Antibody variants against a Simkania sulfur carrier subunit

The target was the molybdopterin synthase sulfur carrier subunit from Simkania.

Target sequence: MIKQIHIIYYALLRQERGVPEETVEFEKNTVRELFNMLKALHSFRLSESQIKVAVNSKVATWDTLLSEGDSVIFIPPVAGG

Starting Fv, with heavy (HC) and light (LC) chains each numbered sequentially: VH: EVQLQQSGAELVKAGASVKLSCPASGLDIILHAMHWVKQRPEQGLEWIGRILANMGSVKFDPKFQGKATITADTSSNTAYLQLSSLTSEDTAVYYCARLEKGGFAYWGQGTTLTVSS VL: DIQMTQSSSSFSVSLGDRVTITCKATEDVKKYLAWYQQKPGSAPRLLISGASNLQTGVPSRFSGSGSGKDYTLSITSLQTEDVATYYCQQIKSSPLTFGGGTKLEIK

Modelled complex:
Amino acid sequence: MIKQIHIIYYALLRQERGVPEETVEFEKNTVRELFNMLKALHSFRLSESQIKVAVNSKVATWDTLLSEGDSVIFIPPVAGG
Amino acid sequence: EVQLQQSGAELVKAGASVKLSCPASGLDIILHAMHWVKQRPEQGLEWIGRILANMGSVKFDPKFQGKATITADTSSNTAYLQLSSLTSEDTAVYYCARLEKGGFAYWGQGTTLTVSS
Amino acid sequence: DIQMTQSSSSFSVSLGDRVTITCKATEDVKKYLAWYQQKPGSAPRLLISGASNLQTGVPSRFSGSGSGKDYTLSITSLQTEDVATYYCQQIKSSPLTFGGGTKLEIK
Repeated sequence: MIKQIHIIYYALLRQERGVPEETVEFEKNTVRELFNMLKALHSFRLSESQIKVAVNSKVATWDTLLSEGDSVIFIPPVAGG
Repeated sequence: EVQLQQSGAELVKAGASVKLSCPASGLDIILHAMHWVKQRPEQGLEWIGRILANMGSVKFDPKFQGKATITADTSSNTAYLQLSSLTSEDTAVYYCARLEKGGFAYWGQGTTLTVSS
Repeated sequence: DIQMTQSSSSFSVSLGDRVTITCKATEDVKKYLAWYQQKPGSAPRLLISGASNLQTGVPSRFSGSGSGKDYTLSITSLQTEDVATYYCQQIKSSPLTFGGGTKLEIK
């Protein structure tokens, strides 16, 4: 089933995407799958090993299952700036 | 604001194919699914299928397998519905629509297809 | 596939009536149920989502209720602009099937 997911970007990912946040429709299940789609669409340079994730304001893993309306935060290394 | 500006009416001979378009503005079709709905004259609504272009996912009602093809061109932000081997049963209005928070909140104006013999 | 049945294809109604339109699913749709109004020559208009959530700009005389397989749309004081065809739709699982429609006609 297609889910509506809210995404919040920080640091380099925000710069590469060009917006601080957005909503997407997504039919796969995990945070990893979501990031891989976004990485392919937006040519993100960072890999999952360099990024921490949160779902609905709680620390999450790359295998966390997503539900309708979830908020996902991608937290890359802090850049000097 | 979301706008779905469908292509104009079509008159096509039986046995031919037709490709209907749904250019969208106010939403990015690579991030949001586009749905297609059929309505024959004086009849009800039938869900045909949808495309979610971000991973190339298409789903159809089984009744339309082999009849309908749904595609998208993300560079023009346009979804397409192609209908093959047209018969009089394909004479209908075809809508594109966007599902938002539990319902089709946005509809195109519809494209009337008439299949002649 | 989940089939949606609206048992009445039409109702004869009078202005000011309370009108109730029913919709039955072959499976529990868990309130993933929408109602639409359609007038001739126009696309359907979403009235209610989630079985009971009234959409912005829809008059409060419209309401929705139900759970499981059985859902209703109510109009508490019918106005002339409410004469239309009404469709239910389940969005729980593909294919996202509609009911056959219920047309309101003035007596």

Every structure and binding change described here is a computational prediction, not an observation.

Variant 1. We began with HC L52K and S57K, using the starting design as the template. HC Leu52 had packed against target Ile2, Glu25 and Phe26, and HC Ser57 had hydrogen-bonded to target Glu27. Here was the call: predicted binding was sharply down. No reliable pose emerged. Lysine might seem suited to those glutamates, but a charge at position 52 probably spoiled a hydrophobic contact.

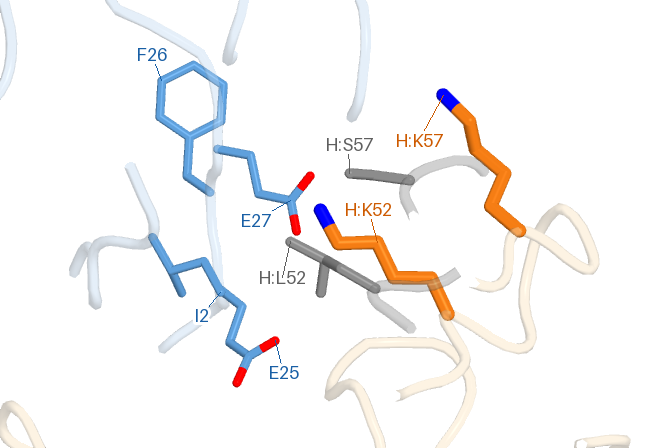
HC L52K and S57K near target Ile2, Glu25, Phe26 and Glu27, with old side chains gray, new ones orange and target residues blue. Each close-up shows one of several predicted models, with close polar atoms joined by dashes; the description keeps to bonds found in a majority of the models.

Variant 2. Next came HC A33G and L52E. HC Ala33 had hydrogen-bonded through its backbone to target Glu25, which HC Leu52 also touched. Given these swaps, predicted binding dropped steeply. The placement of the antibody became uncertain. Glutamate may have repelled target Glu25, and glycine may have loosened the loop.

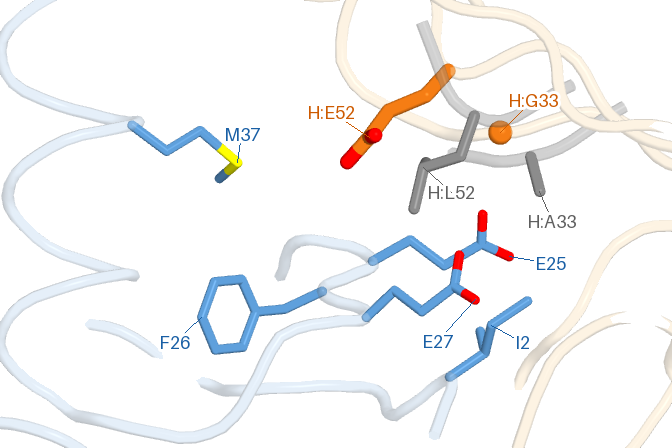
HC L52E and A33G with target Ile2, Glu25, Phe26, Glu27 and Met37.

Variant 3. HC A33H was paired with LC S93L, changing the alanine bonded to target Glu25 and a serine that grazed target Met1. The modelled complex was likely much looser than with the template. It had no dependable geometry. Histidine could have crowded the backbone's approach to the glutamate, though the LC swap may have contributed.

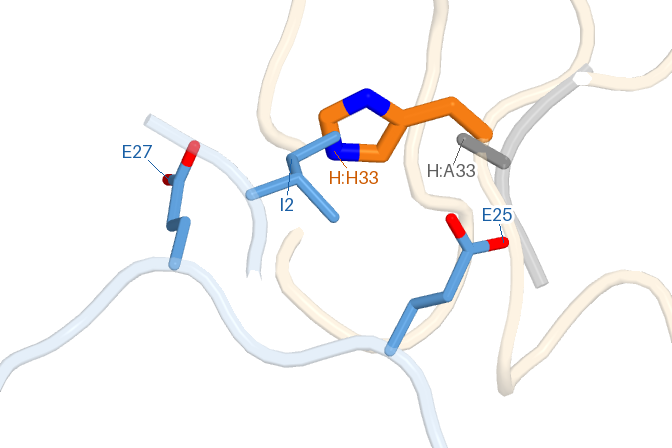
HC A33H laid onto the template's pose, with target Ile2, Glu25 and Glu27.

Variant 4. We turned to HC R50K and S57F. HC Arg50 had rested on target Ile2 and formed a salt bridge with target Glu27, the partner of HC Ser57. The prediction was for far weaker binding. No clear pose was found. Lysine kept the charge but lacked arginine's reach and flat guanidinium group, and phenylalanine had no hydroxyl, so the hold on that glutamate probably suffered.

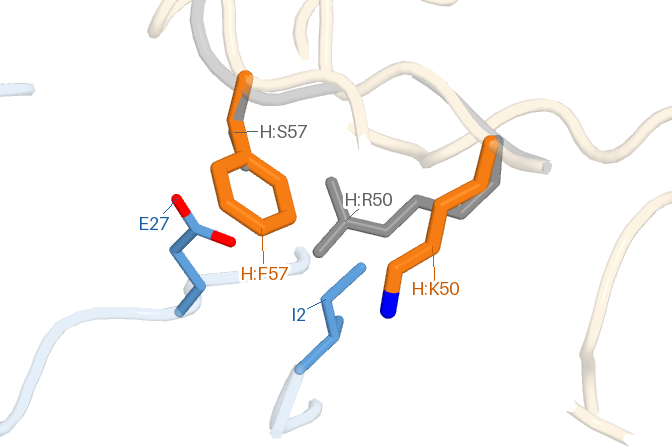
HC R50K and S57F laid onto the template's pose, with target Ile2 and Glu27.

Variant 5. The swaps were HC L31N and N54F. HC Leu31 had packed on target Val24 and paired backbone to backbone with target Glu25. HC Asn54 had bonded to that glutamate's backbone and touched target Met37. Computed binding fell heavily. The docking was unresolved, perhaps because a hydrophobic contact had turned polar while a hydrogen-bonding amide had become a bulky ring.

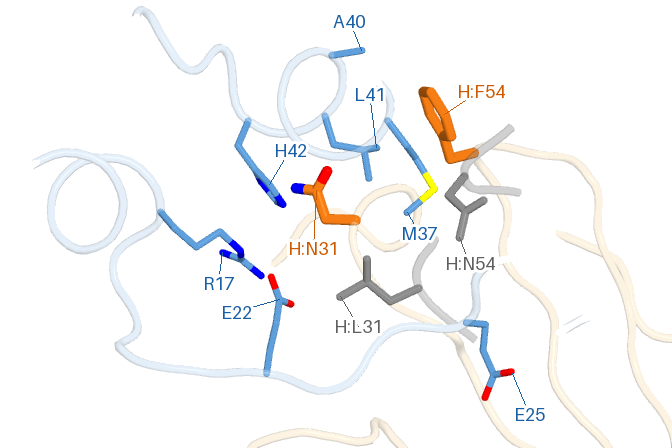
HC N54F and L31N with target residues including Glu25, Met37, Leu41 and His42.

Variant 6. In CDR-H3 came HC L99R and E100K. HC Leu99 had only brushed target Glu25, and HC Glu100 had no lasting contact. The complex was predicted to be tighter than with the template. HC Arg99 packed on target Gln4 and made salt bridges to target Glu25 and Glu68, while HC Lys100 just reached target Gln4. Extra positive charge plausibly suited this acidic patch, although neither swap was tested alone. This variant became the template.

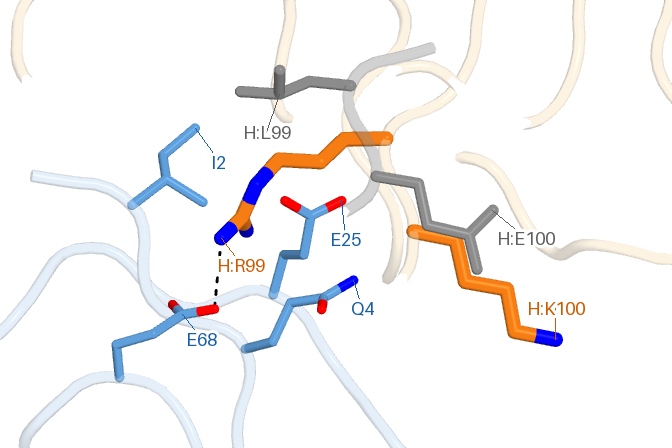
HC L99R and E100K with target Ile2, Gln4, Glu25 and Glu68.

Variant 7. HC H32F came with LC Y32F. The histidine had hydrogen-bonded to the backbone of target Thr23, and the tyrosine had no regular partner. Here the call was that predicted binding was essentially flat. HC Phe32 lay along target Thr23, Val24 and Glu25, LC Phe32 met target Met1, and HC Arg99 gained a bond to the backbone of target Ile2. These gains may have just offset the histidine's lost bond. The template stayed.

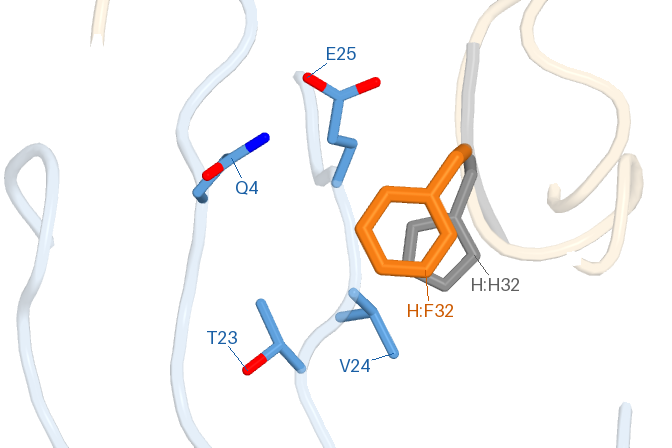
HC H32F with target Gln4, Thr23, Val24 and Glu25.

Variant 8. LC Y32F returned, now with HC K101G. The lysine had skimmed target Gln4, and the tyrosine had held nothing steadily. With this pair, predicted binding rose. HC Gly101 made a backbone hydrogen bond to target Gln4, and LC Phe32 again packed on target Met1. Glycine probably let the loop draw closer, though the LC swap may have shared the credit. Both swaps entered the template.

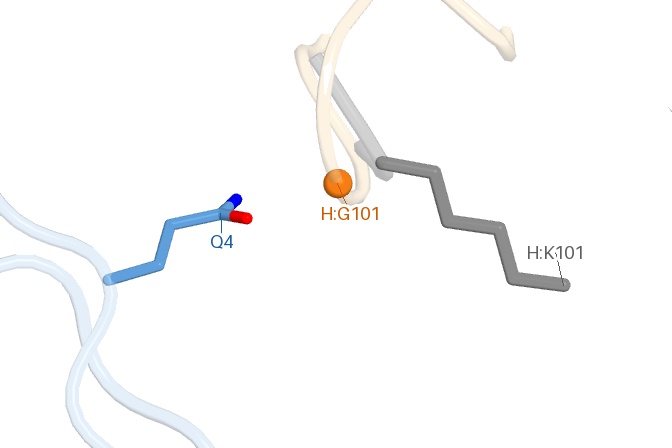
HC K101G with target Gln4.

Variant 9. Then came HC L31F and R99K. HC Leu31 had lain against target Val24, while HC Arg99 had engaged target Gln4 and bridged to Glu25 and Glu68. The modelled complex was likely looser than the template's. HC Phe31 kept the backbone pairing and extended to target Met37, Leu38, Leu41 and His42. But HC Lys99 held no stable contact, and the hydrogen bonds from HC His32 and Gly101 disappeared. Lysine apparently could not replace arginine's network, and the ring may also have shifted the fit.

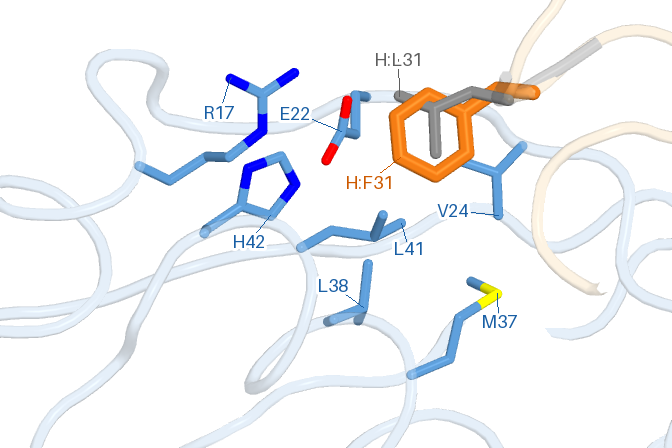
HC L31F with target residues including Val24, Met37, Leu38, Leu41 and His42.

Variant 10. HC L52A and N54L replaced the leucine on target Ile2, Glu25 and Phe26 and the asparagine bonded to the backbone of target Glu25. Predicted binding was down. HC Ala52 scarcely reached target Ile2, and HC Arg50 lost its packing there. HC Leu54 still touched target Met37 but could not make the hydrogen bond. Added packing by HC His32 and Met55 seemingly failed to compensate.

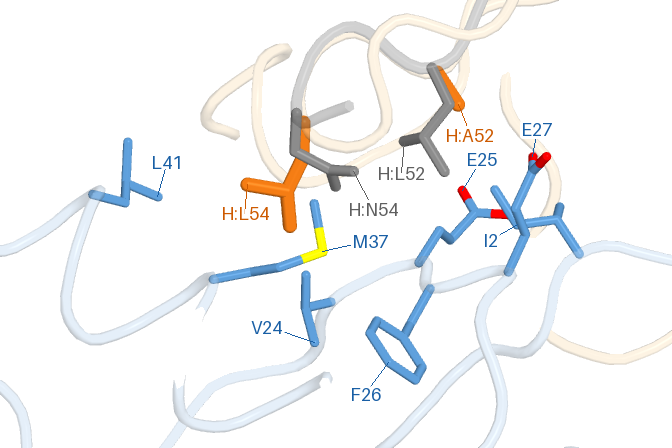
HC N54L and L52A with target residues including Ile2, Glu25, Phe26 and Met37.

Variant 11. HC A53V and G102L altered residues with no persistent target contact. Given these swaps, computed binding increased. HC Leu102 packed on target Glu68, presumably along its aliphatic stem, while HC Val53 remained out of contact. HC Leu31 also reached target Met37 and Leu41, and HC Met55 reached target Phe26. The gain may have combined direct packing with a better seating of the loops. This became the template.

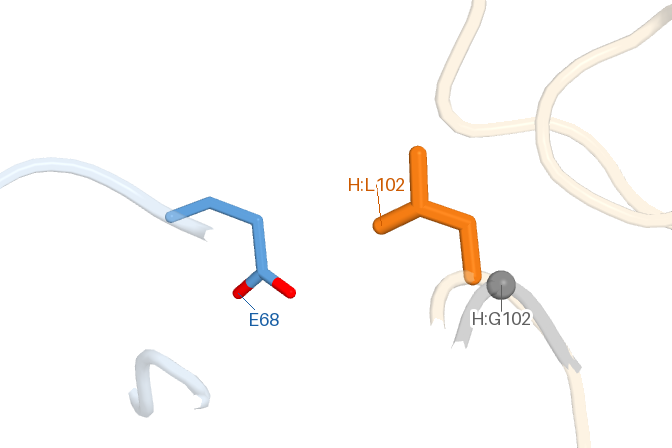
HC G102L with target Glu68.

Variant 12. We moved to HC L31Y and L102F. HC Leu31 had packed on target Val24, Met37 and Leu41, and HC Leu102 on target Glu68. The complex was expected to be looser than with the template. HC Tyr31 added packing on target Leu38 and His42 and a hydrogen bond to that histidine. HC Phe102 stayed on target Glu68, but LC Phe32 lost its contact there. These contacts did not readily explain the decline.

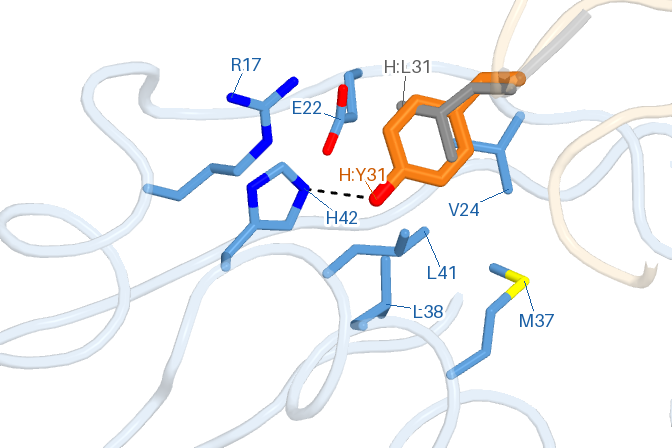
HC L31Y with target residues including Val24, Met37, Leu38, Leu41 and His42.

Variant 13. HC R50K was combined with R99E. HC Arg50 had bridged to target Glu27. HC Arg99 had bonded to the backbone of target Ile2, packed on Gln4 and bridged to Glu68. The call was that predicted binding was far down. No trustworthy pose remained. Reversing the charge beside target Glu25 and Glu68 probably caused repulsion, on top of any cost from the lysine.

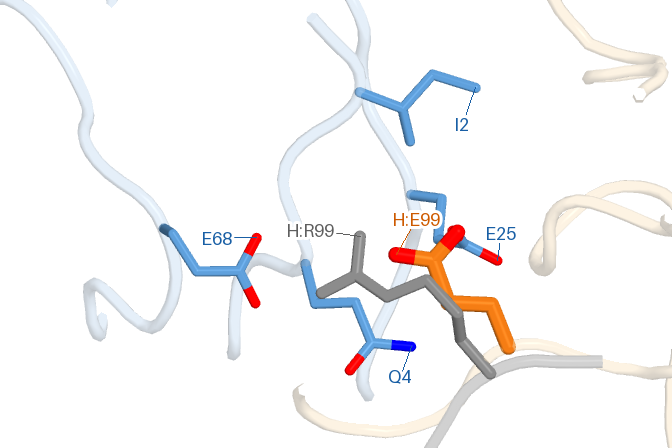
HC R99E laid onto the template's pose, with target Ile2, Gln4, Glu25 and Glu68.

Variant 14. HC R50N and R99S changed the same arginines, the partners of target Glu27 and Glu68. Modelled binding dropped sharply. The antibody found no settled position. Short, neutral side chains could make neither salt bridge, suggesting that polarity alone was not enough.

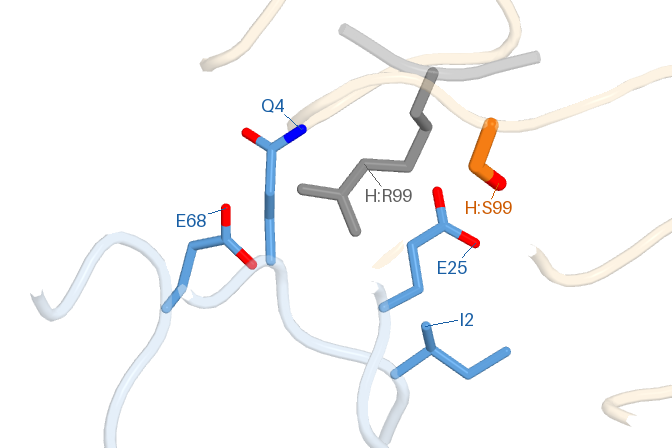
HC R99S with target Ile2, Gln4, Glu25 and Glu68.

Variant 15. HC A33H and R99K revisited the alanine bonded to target Glu25 and the arginine spanning target Ile2, Gln4 and Glu68. The predicted complex was much looser than the template's. Its arrangement could not be established. Each swap had already appeared in an unfavorable pair, so crowding by histidine and the loss of arginine's bonds were both plausible causes.

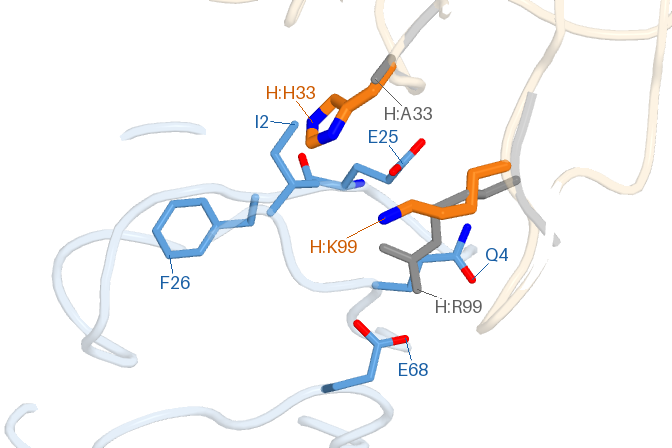
HC R99K and A33H laid onto the template's pose, with target Ile2, Gln4, Glu25, Phe26 and Glu68.

Variant 16. HC A33K and S57R replaced the small residues that had hydrogen-bonded to target Glu25 and Glu27, respectively. The computed verdict was a large loss of binding. No convincing pose appeared. The charges complemented the target, but there may have been no room for such long side chains.

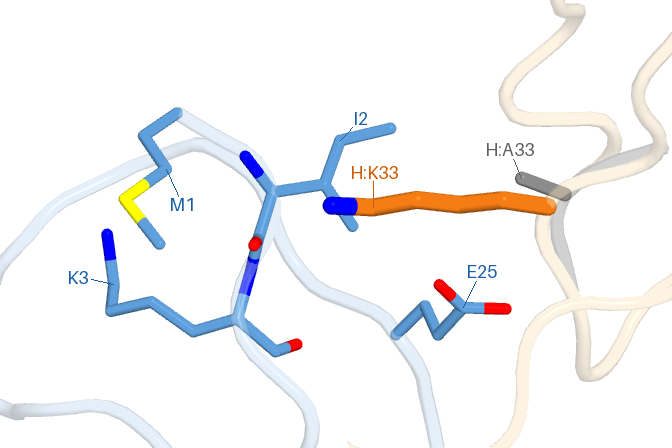
HC A33K laid onto the template's pose, with target Met1, Ile2, Lys3 and Glu25.

Variant 17. HC A33W came with K59Q. The alanine's backbone had held target Glu25, and the lysine had lightly touched target Glu27. Predicted binding plunged. Again the docking was uncertain. Tryptophan probably overfilled a tight site, and glutamine removed a positive charge near the acidic surface.

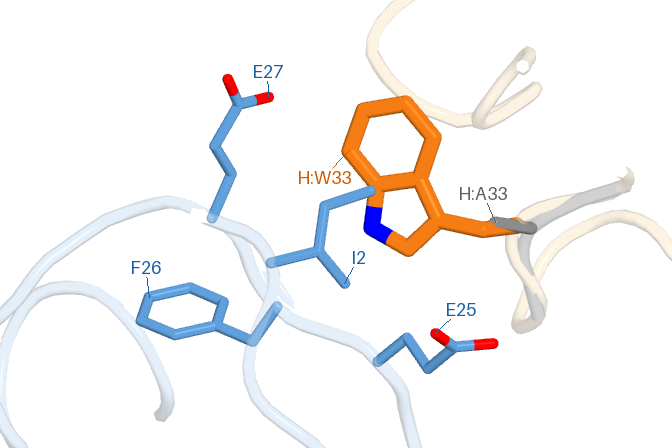
HC A33W laid onto the template's pose, with target Ile2, Glu25, Phe26 and Glu27.

Variant 18. The swaps were HC M34I and M55D. HC Met34 had no sustained target contact, while HC Met55 had packed on target Phe26, Glu27, Lys28 and Met37. The modelled complex was likely tighter than with the template. HC Ile34 stayed out of contact, and HC Asp55 sat near the like charge of target Glu27. HC Lys59 gained a salt bridge to that glutamate, and HC Asn54 reached target Leu41. Meanwhile HC Leu31 lost target Met37 and Leu41, and HC His32 lost its bond to target Thr23. The loops may have resettled favorably, but the contacts left the gain largely unexplained. Both swaps were kept.

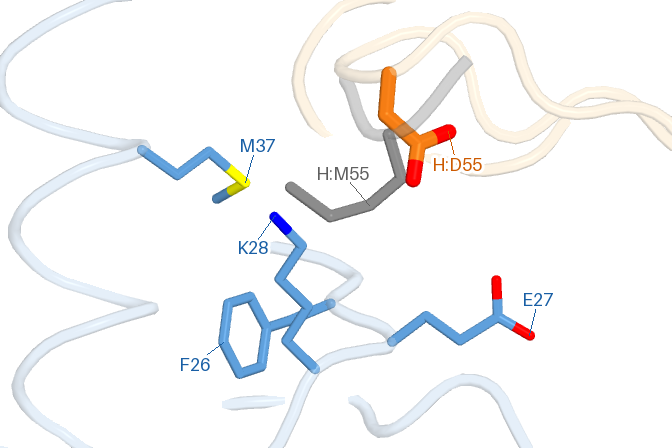
HC M55D with target Phe26, Glu27, Lys28 and Met37.

Variant 18 was the best design overall, with a confidently modelled interface and far stronger predicted binding than the start. It carried HC M34I, A53V, M55D, L99R, E100K, K101G and G102L, plus LC Y32F.

Final sequence: VH: EVQLQQSGAELVKAGASVKLSCPASGLDIILHAIHWVKQRPEQGLEWIGRILVNDGSVKFDPKFQGKATITADTSSNTAYLQLSSLTSEDTAVYYCARRKGLGFAYWGQGTTLTVSS VL: DIQMTQSSSSFSVSLGDRVTITCKATEDVKKFLAWYQQKPGSAPRLLISGASNLQTGVPSRFSGSGSGKDYTLSITSLQTEDVATYYCQQIKSSPLTFGGGTKLEIK

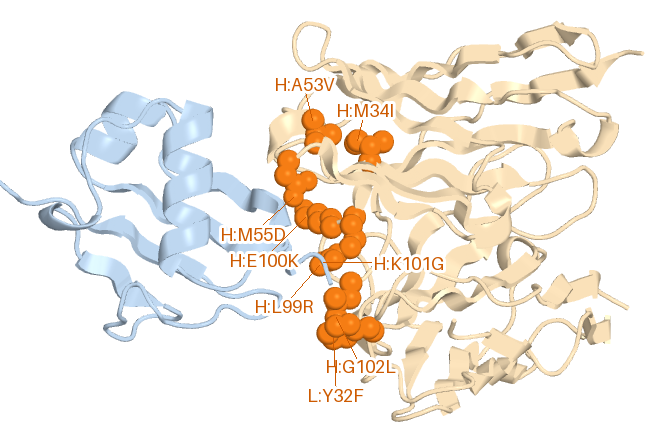
The final complex, with the target pale blue, the binder pale orange and side chains that differ from the start as orange spheres.

So what did this target want? The predictions favored a close grip on its strand at Glu25, through the backbones of HC Leu31 and Ala33 and the amide of HC Asn54. Around that, they favored aliphatic packing: HC Ile30 on target Leu41, HC Leu31 on target Val24 and HC Leu52 on target Ile2. They also favored well-placed positive charge, with HC Arg50 and Lys59 at target Glu27 and HC Arg99 at target Glu68. The preferred design added HC Gly101 against target Gln4, HC Leu102 on target Glu68 and LC Phe32 on target Met1.

The predictions disfavored variants that replaced either arginine, even with lysine, or changed HC Ala33 in either direction of size. The same held for a large residue at HC 57, a charged or small one at HC 52, a hydrophobic one at HC 54, and a ring or asparagine at HC 31. Because swaps always came in pairs, these preferences remained inferences, but together they favored a close fit over added bulk or charge alone.